# Side-chain changes in a nanobody designed against a Poales C2 domain-containing protein

Target sequence, which may be one domain of the full protein: MAQCNLGVEVVGAHDLMPKDRHGSACVCVELQFDGQKFRTSVKEKDLNPVWNEHFYFAISDLSDLPNMHLEACIYNVNKELHTRSFLGKVRIIGTSFVPRSEAVMMHYPLEKRGWFSRVKGELGMKVFLTDDP

Starting nanobody (VHH) sequence: EVQLLESGGGLVQPGGSLRLSCAASGRTSSINAMAWFRQAPGKERELVSEIHDDGTTGYADSVKGRFTISRDNSKNTLYLQMNSLKPEDTAVYYCNAKVRRGQYTPQYWGQGTLVTVSS

Predicted starting complex, target first:
């Protein structure tokens, strides 16, 4: 049976840049793959959050994986203002996906977007191909 | 490979306006951010403004409120609207694109377009 889903476990993040006035951040991760989007819960006032949340994306065309990527963006969320600020991102190309049995938790250094932003820390994820959600 | 071609520079009086364009061609689908830089004679190149693939923008403090960056994705063209121009804005303006190539993110530069603000 061909692998038809991308599984992502968002384990946690470490050493994030503070964004609120208390020297902390209220943090979620937004995942995008193959036109699909998921978001973790928000971890309040935590620069080293732990989620252990699982998400499964349908893969529309398995032969097109080399042209696909998973993007995970971390945001500080301000619920009072209904705004968010960027804390960093990770992009994982489709050719690097491995079967579930071979996947391990990896720590991905956070990348900035553009030239002005500053980011710190890393995102811990386990990313794998699977035939069942 | 991405090629960038700037246009729209010229001579303008203080307080005037100019609109710069940067046409991108080649493998443009992998562009994840674009920016304008400028370099005055005898000075180091400095970042002026940036725009990300999600449409969010950033500006150097010296141009906030006067310059507006925008992008027309259908034309692969980056713009910089420059209003209330000052003599200190005189520089060669360069377009830059960050392009994702797997785990590597090379930058590509245009040739530059000269903006002179003088009475």
């Amino acid at each position: 049976m061909a692998q038809c889903n991308l599984g992502v476990e968002v384990v946690g993040a470490h050493d994030l840049m503070p964004k609120d006035r208390h020297g902390s951040a209220c943090v979620c991760v937004e995942l995008q793959f193959d036109g699909q989007k998921f978001r973790t819960s928000v971890k309040e006032k935590d620069l080293n959050p732990v989620w252990n949340e699982h998400f499964y994306f349908a893969i529309s065309d398995l032969s097109d994986l080399p042209n696909m990527h998973l993007e995970a963006c971390i945001y500080n969320v301000n619920k009072e203002l209904h705004t968010r600020s960027f804390l960093g991102k990770v992009r994982i190309i489709g050719t690097s996906f491995v079967p579930r049995s071979e996947a391990v938790m990896m720590h991905y250094p956070l990348e900035k977007r553009g030239w002005f932003s500053r980011v710190k820390g890393e995102l811990g994820m386990k990313v794998f191909l699977t035939d069942d959600p | 490979e991405v090629q960038l071609l700037e246009s729209g520079g010229g001579l303008v009086q203080p307080g005037g306006s100019l609109r710069l364009s940067c046409a991108a061609s080649g493998r443009t689908s992998s562009i994840n951010a674009m920016a304008w830089f400028r370099q005055a004679p005898g000075k180091e190149r400095e970042l002026v403004s940036e725009i990300h693939d999600d449409g969010t923008t950033g500006y150097a403090d010296s141009v906030k409120g006067r310059f507006t960056i925008s992008r027309d994705n259908s034309k692969n063209t980056l713009y910089l609207q420059m209003n209330s121009l000052k003599p200190e804005d005189t520089a060669v303006y360069y377009c830059n694109a960050k392009v994702r190539r797997g785990q590597y993110t090379p930058q590509y530069w245009g040739q530059g377009t000269l903006v002179t603000v003088s009475s």

The site on this C2 domain-containing protein consists of a loop, from Arg113 to Ser117, and neighbouring strands that bear basic and hydrophobic side chains. All structures and binding outcomes described here are computed predictions, not measurements. Residues are numbered sequentially along each chain, without an antibody numbering scheme.

In the starting model, target Trp115 lies against nanobody Ala33, Ala35, Phe37, Leu47, Glu50, Asn96, Lys98 and Gln107. Target Phe116 rests on the nanobody's Leu47, Glu50 and Ala60. His52 and Asp54 of CDR2 meet target Arg113, while Arg100 of CDR3 sits close to the like charge of target Arg91.

## Round 1: D53I and T56E

Together, D53I and T56E are predicted to weaken binding greatly. In the parent sequence, CDR2 residue Asp53 has no stable contact with the target, and Thr56 only grazes target Arg113. The variant cannot be placed reliably on the target, and such sparse original contacts do not explain so large a loss. The starting design remains the parent sequence.

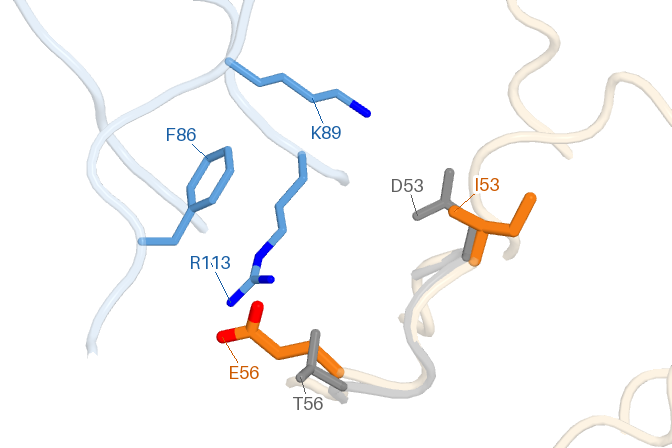
D53I and T56E are overlaid on the earlier pose near target Phe86, Lys89 and Arg113, with old side chains in gray, new ones in orange and target residues in blue. In every panel, a dashed line is a polar contact in that particular model; only those that persist from model to model count as bonds in the text.

## Round 2: Q103V and Q107N

The predicted effect of Q103V with Q107N is strongly negative. Within CDR3, Gln103 originally brushes target Arg91 and Ile93, while Gln107 lies against target Trp115 and hydrogen-bonds to it. Asparagine keeps the amide but is one carbon shorter, so it may fail to reach the tryptophan. The variant has no dependable pose in which to check this, and neither change is kept.

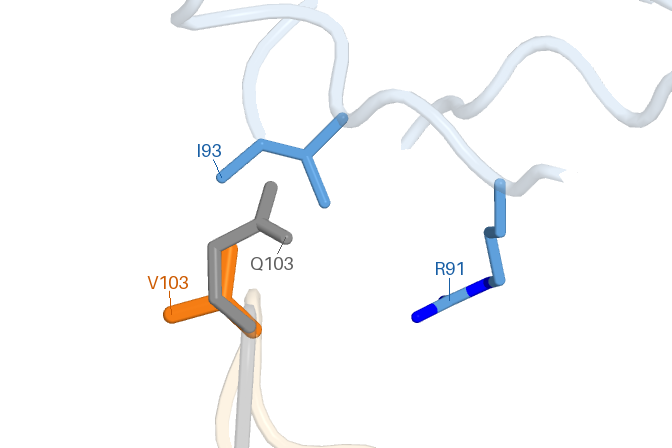
Q103V is overlaid on the earlier pose beside target Arg91 and Ile93.

## Round 3: H52D and Q103V

Combining H52D with Q103V is predicted to weaken binding sharply. The changes remove the CDR2 histidine ring that rests on target Arg113 and shorten the CDR3 side chain near target Arg91 and Ile93. No well-defined complex emerges. An aspartate would ordinarily suit a nearby arginine, so the contacts offer no clear explanation, and the parent sequence stands.

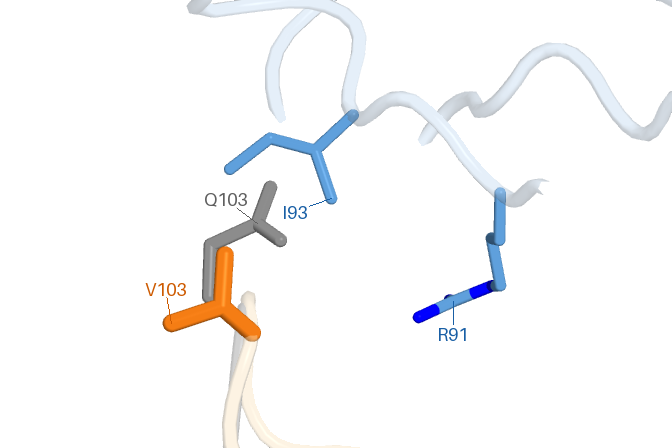
Target Arg91 and Ile93 are shown with Q103V, superposed on the earlier pose.

## Round 4: N32E and Q103V

Combining N32E with Q103V is predicted to strengthen binding. In CDR1, Asn32 hardly reaches target Lys89, whereas the longer, negatively charged Glu32 forms salt bridges with target Lys89 and Arg91. In CDR3, Val103 turns a glancing contact into packing against target Arg91, Ile92 and Ile93, where its branched hydrocarbon suits the isoleucines. Nanobody Thr105 also gains a hydrogen bond to target Arg91.

Q103V appears in two losing pairs as well, which suggests that its partner matters, although neither change is tested alone. Both enter the parent sequence.

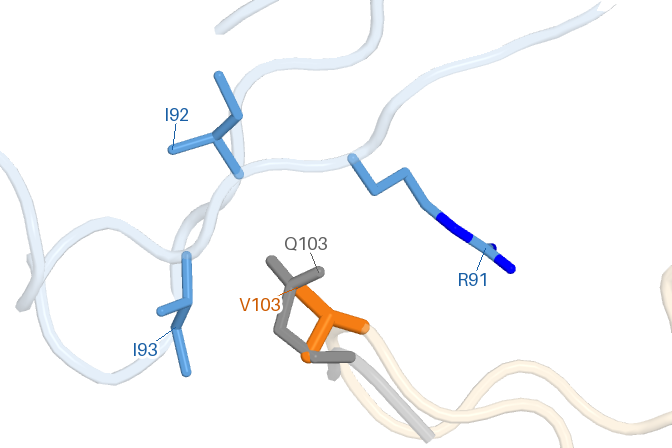
Q103V is shown with target Arg91, Ile92 and Ile93, with the old nanobody laid onto the new pose.

## Round 5: E50G and T56E

For E50G with T56E, the predicted effect is large and negative. Glu50 of CDR2 lies along target Gly114, Trp115 and Phe116 and hydrogen-bonds to the backbone of the aromatic pair. Glycine, lacking a side chain, retains only a faint contact with Phe116. Nanobody Ala60 also loses its packing on target Phe116, as do nanobody Arg100 and Val103 on target Arg91.

At nanobody position 56, the threonine's hydrogen bond to target Arg113 becomes a salt bridge, which apparently cannot make up for the loosened hold on the loop. The changes are discarded.

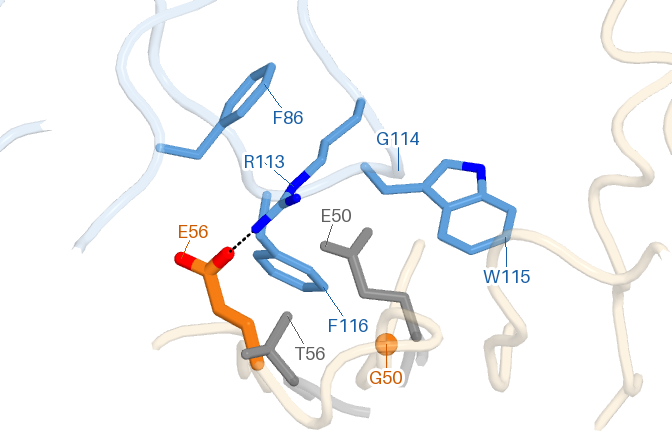
E50G and T56E appear with target Phe86 and the loop from Arg113 to Phe116.

## Round 6: E50W and K98M

E50W and K98M are predicted to weaken binding severely. Both original residues hydrogen-bond to the target's backbone, nanobody Glu50 at Trp115 and Phe116 and CDR3 Lys98 at Gly114, and both flank target Trp115. Methionine cannot donate such a bond, and a bulky tryptophan may crowd the target's own. These remain inferences because the variant's placement is uncertain. The parent sequence is unchanged.

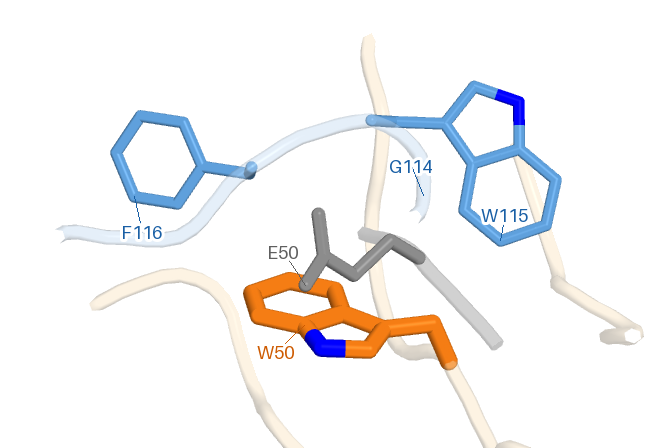
E50W is drawn beside target Gly114, Trp115 and Phe116.

## Round 7: E32W and H52Q

The predicted effect of E32W with H52Q is negative. Nanobody Trp32 lies against target Lys89 and Arg113 but gives up the glutamate's salt bridges to Lys89 and Arg91. Nanobody Gln52 keeps the histidine's packing on target Arg113 and adds a hydrogen bond.

Elsewhere in the nanobody, the Lys98 hydrogen bond moves from the backbone of target Gly114 to that of Arg113, and Ala60 leaves target Phe116. The backbone of nanobody Tyr104 bonds to target Arg91, whose charge is no longer close to nanobody Arg100. The lost salt bridges plausibly outweigh the gains, and the pair is dropped.

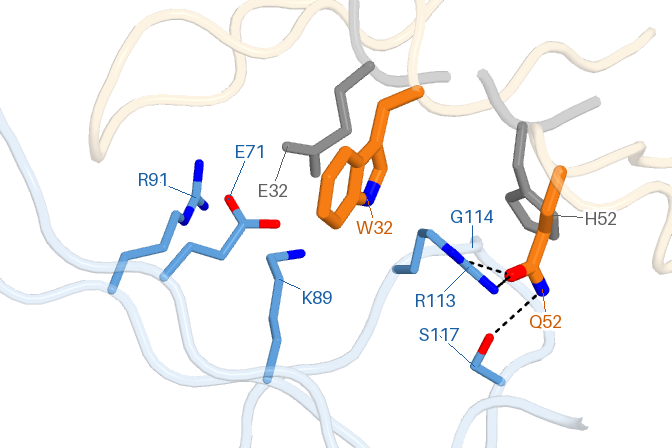
E32W and H52Q are shown among target Glu71, Lys89, Arg91, Arg113, Gly114 and Ser117.

## Round 8: A33H and T56Y

A33H with T56Y is predicted to weaken binding. His33 in CDR1 contacts target Trp115, as the alanine does. Tyr56 in CDR2 trades the threonine's hydrogen bond to target Arg113 for packing on Arg113 and Ser117 and a bond to the Ser117 backbone.

However, the nanobody loses the Glu32 salt bridge to target Lys89, the Asn96 contact with target Trp115 and the Lys98 bond to target Gly114. The larger rings may shift the interface enough to disturb these neighbours. Neither change is carried forward.

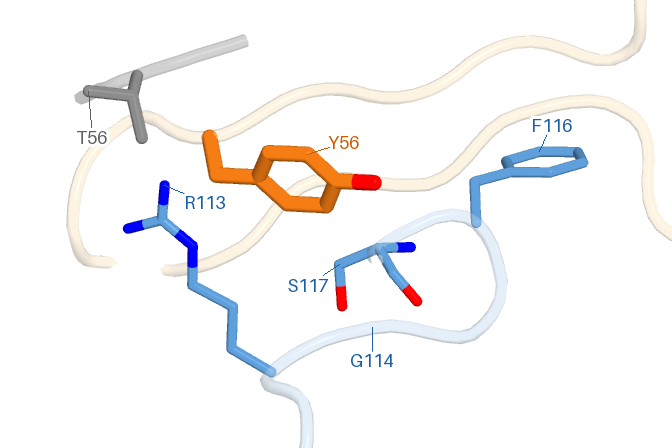
T56Y appears with target Arg113, Gly114, Phe116 and Ser117.

## Round 9: G102Y and V103Y

Introducing G102Y and V103Y has a negative predicted effect. In CDR3, Gly102 only skims target Arg91, and Tyr102 does no more against target Ile93. Tyr103 finds no lasting contact, so the valine's packing on target Arg91, Ile92 and Ile93 disappears. This strand seems to accommodate a compact side chain more readily than adjacent aromatic rings. The parent sequence is retained.

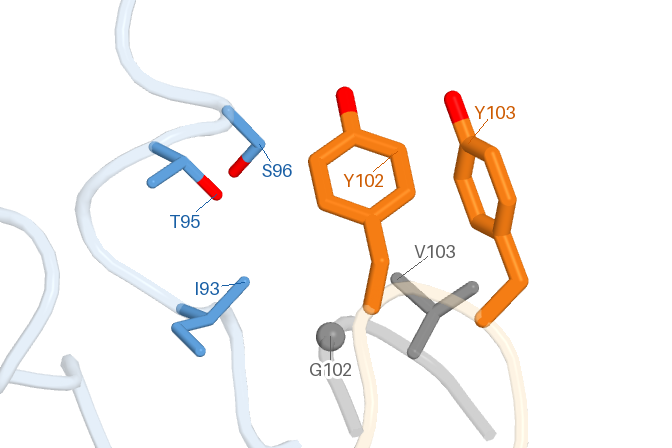
G102Y and V103Y are shown near target Ile93, Thr95 and Ser96, with the old nanobody laid onto the new pose.

## Round 10: E50W and R100D

E50W paired with R100D is predicted to weaken binding greatly. In principle, aspartate at CDR3 position 100 could replace repulsion from target Arg91 with attraction, though it may sacrifice the arginine's packing there. Tryptophan at nanobody position 50 again removes the carboxylate that bonds to the target loop's backbone.

The variant adopts no reliable pose. E50W is the likelier cause, given round 6, but the separate effect of R100D is unknown. Both are set aside.

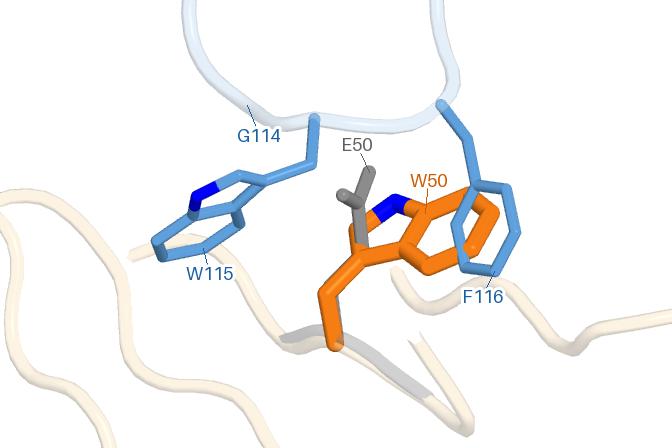
E50W is superposed on the earlier pose with target Gly114, Trp115 and Phe116.

## Round 11: E50K and T105V

With E50K and T105V, the predicted effect is strongly negative. Lysine cannot accept hydrogen bonds from the backbone of target Trp115 and Phe116 as nanobody Glu50 can, and it brings positive charge to an already basic site. Valine resembles CDR3 Thr105 in shape but lacks a hydroxyl for bonding to target Arg91. Either loss could matter, and no trustworthy pose is available to distinguish them. The parent sequence stays as it is.

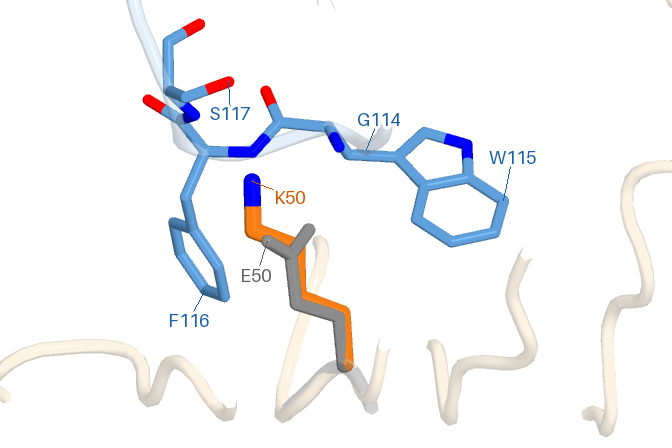
E50K is overlaid on the earlier pose beside the target loop from Gly114 to Ser117.

## Round 12: H52D and T56E

H52D and T56E together are predicted to strengthen binding. In CDR2, Asp52 preserves the histidine's packing on target Arg113 and adds a salt bridge. Glu56 gives up the threonine's bond to Arg113, instead resting on target Ser85 and hydrogen-bonding to the backbone of target Phe86.

Nanobody Asp54 gains a salt bridge to target Arg84. Target Arg113 picks up packing from nanobody Glu32 and a backbone bond from Lys98, while nanobody Ala60 parts from target Phe116.

A more acidic CDR2 plausibly complements this basic surface. Yet each change has appeared in losing pairs, so any benefit seems to depend on the surrounding sequence. Both join the parent sequence.

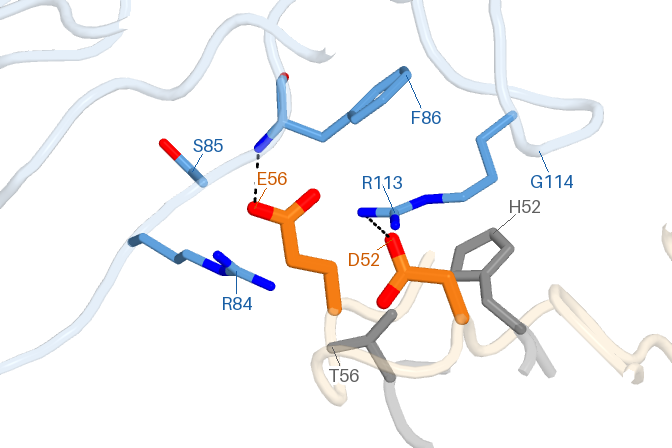
H52D and T56E are drawn with target Arg84, Ser85, Phe86, Arg113 and Gly114.

## Round 13: A35S and K98N

The pair A35S and K98N has a large negative predicted effect. Ala35 of CDR1 and Lys98 of CDR3 both press against target Trp115, and the lysine bonds to the backbone of target Arg113 and Gly114. The more polar Ser35 and shorter Asn98 make only marginal contact with the loop.

Target Trp115 also loses its packing with nanobody Ala33 and Asn96 and its hydrogen bond with Gln107, suggesting that the pocket around it loosens. New contacts from nanobody Asp54 to target Arg84, and from the nanobody's Gly102 backbone to target Arg91, do not appear to compensate. Neither change is kept.

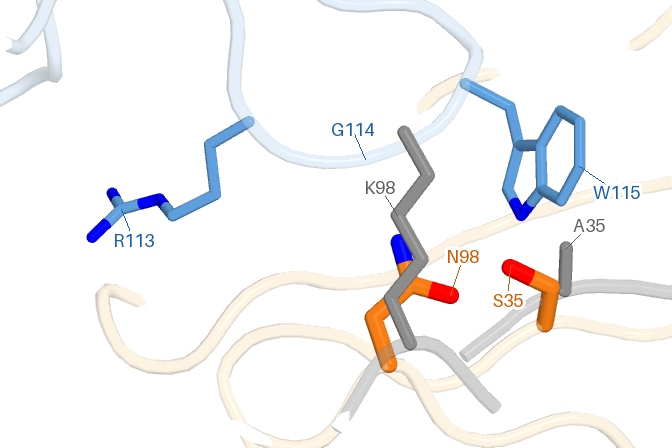
A35S and K98N are shown with target Arg113, Gly114 and Trp115.

## Round 14: A33V and D53N

The predicted effect of A33V with D53N is positive. Ala33 in CDR1 touches only target Trp115, whereas valine extends that packing to Arg113 and Gly114. In CDR2, Asp53 by now forms a salt bridge with target Arg113, which Asn53 replaces with a hydrogen bond. Nanobody Asp54 gains packing on target Arg84, although the hydrogen bonds from nanobody Lys98 to target Gly114 and from nanobody Gln107 to target Trp115 are lost.

Valine may fill space without the disturbance seen in the histidine variant of round 8, and a neutral amide may ease repulsion between nanobody Asp52 and Asp54. The contributions cannot be separated, and both changes pass into the parent sequence.

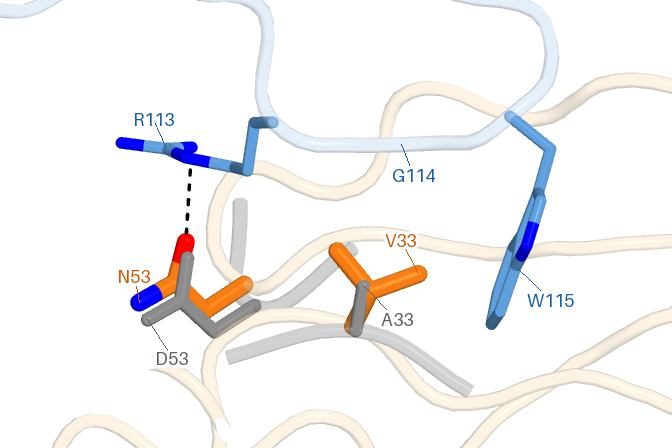
A33V and D53N appear beside target Arg113, Gly114 and Trp115.

## Round 15: D54Y and V103H

D54Y with V103H is predicted to weaken binding sharply. Tyr54 in CDR2 lies against target Arg84 and Arg113 but cannot reproduce the aspartate's salt bridges to them. In CDR3, Val103 contacts target His69, Arg91 and Ile93, of which His103 keeps only Ile93.

Nanobody Asn53 loses its bond to target Arg113, and nanobody Glu56 loses the salt bridge it makes to target Lys19 in the parent sequence. The nanobody's Gly102 backbone gains a bond to target Arg91, but poorer charge pairing and packing probably dominate. The changes are not adopted.

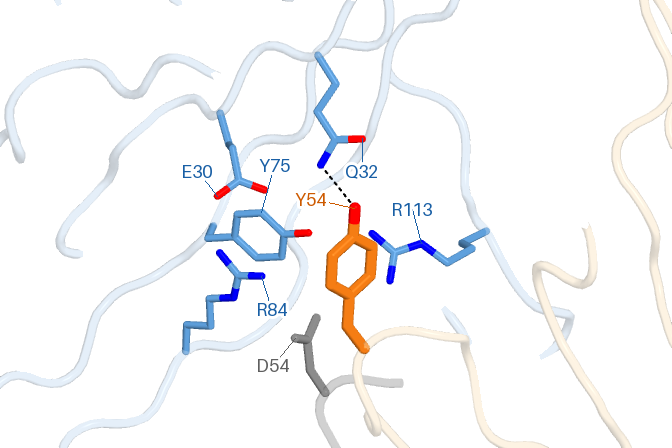
D54Y is shown among target Glu30, Gln32, Tyr75, Arg84 and Arg113.

## The final design

The best design overall comes from round 14 and carries N32E, A33V, H52D, D53N, T56E and Q103V. It is predicted to bind far better than the starting nanobody, and its interface is modelled with confidence.

Final sequence: EVQLLESGGGLVQPGGSLRLSCAASGRTSSIEVMAWFRQAPGKERELVSEIDNDGETGYADSVKGRFTISRDNSKNTLYLQMNSLKPEDTAVYYCNAKVRRGVYTPQYWGQGTLVTVSS

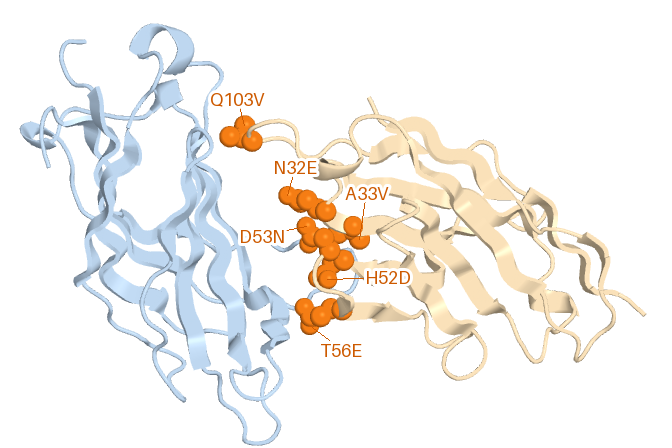
The whole final complex is shown with the target in pale blue, the nanobody in pale orange and the side chains that differ from the start as orange spheres.

## What this target wants from a binder

The predictions favor a close-fitting pocket for target Trp115, lined by nanobody Val33, Ala35, Phe37, Leu47, Glu50, Asn96 and Lys98. Glu50 and Lys98 combine packing with hydrogen bonds to the target loop's backbone, and every variant that replaces either is predicted to bind far more weakly.

Around this pocket, they favor acidic side chains facing the target's basic ones. Nanobody Glu32 pairs with target Lys89 and Arg91. In CDR2, Asp52 pairs with target Arg113, Asp54 with target Arg84 and Arg113, and Glu56 with target Lys19, while a neutral amide serves at position 53. In CDR3, compact Val103 suits the surface around target Ile93, and Thr105 supplies a hydrogen bond to target Arg91.

The predictions disfavor variants that shorten the pocket's long side chains, exchange the acids at nanobody positions 32 or 54 for aromatics, or place rings at positions 33, 56, 102 and 103. Because all changes are made in pairs, these preferences are inferred from combinations and are best applied with the neighbouring residues in mind.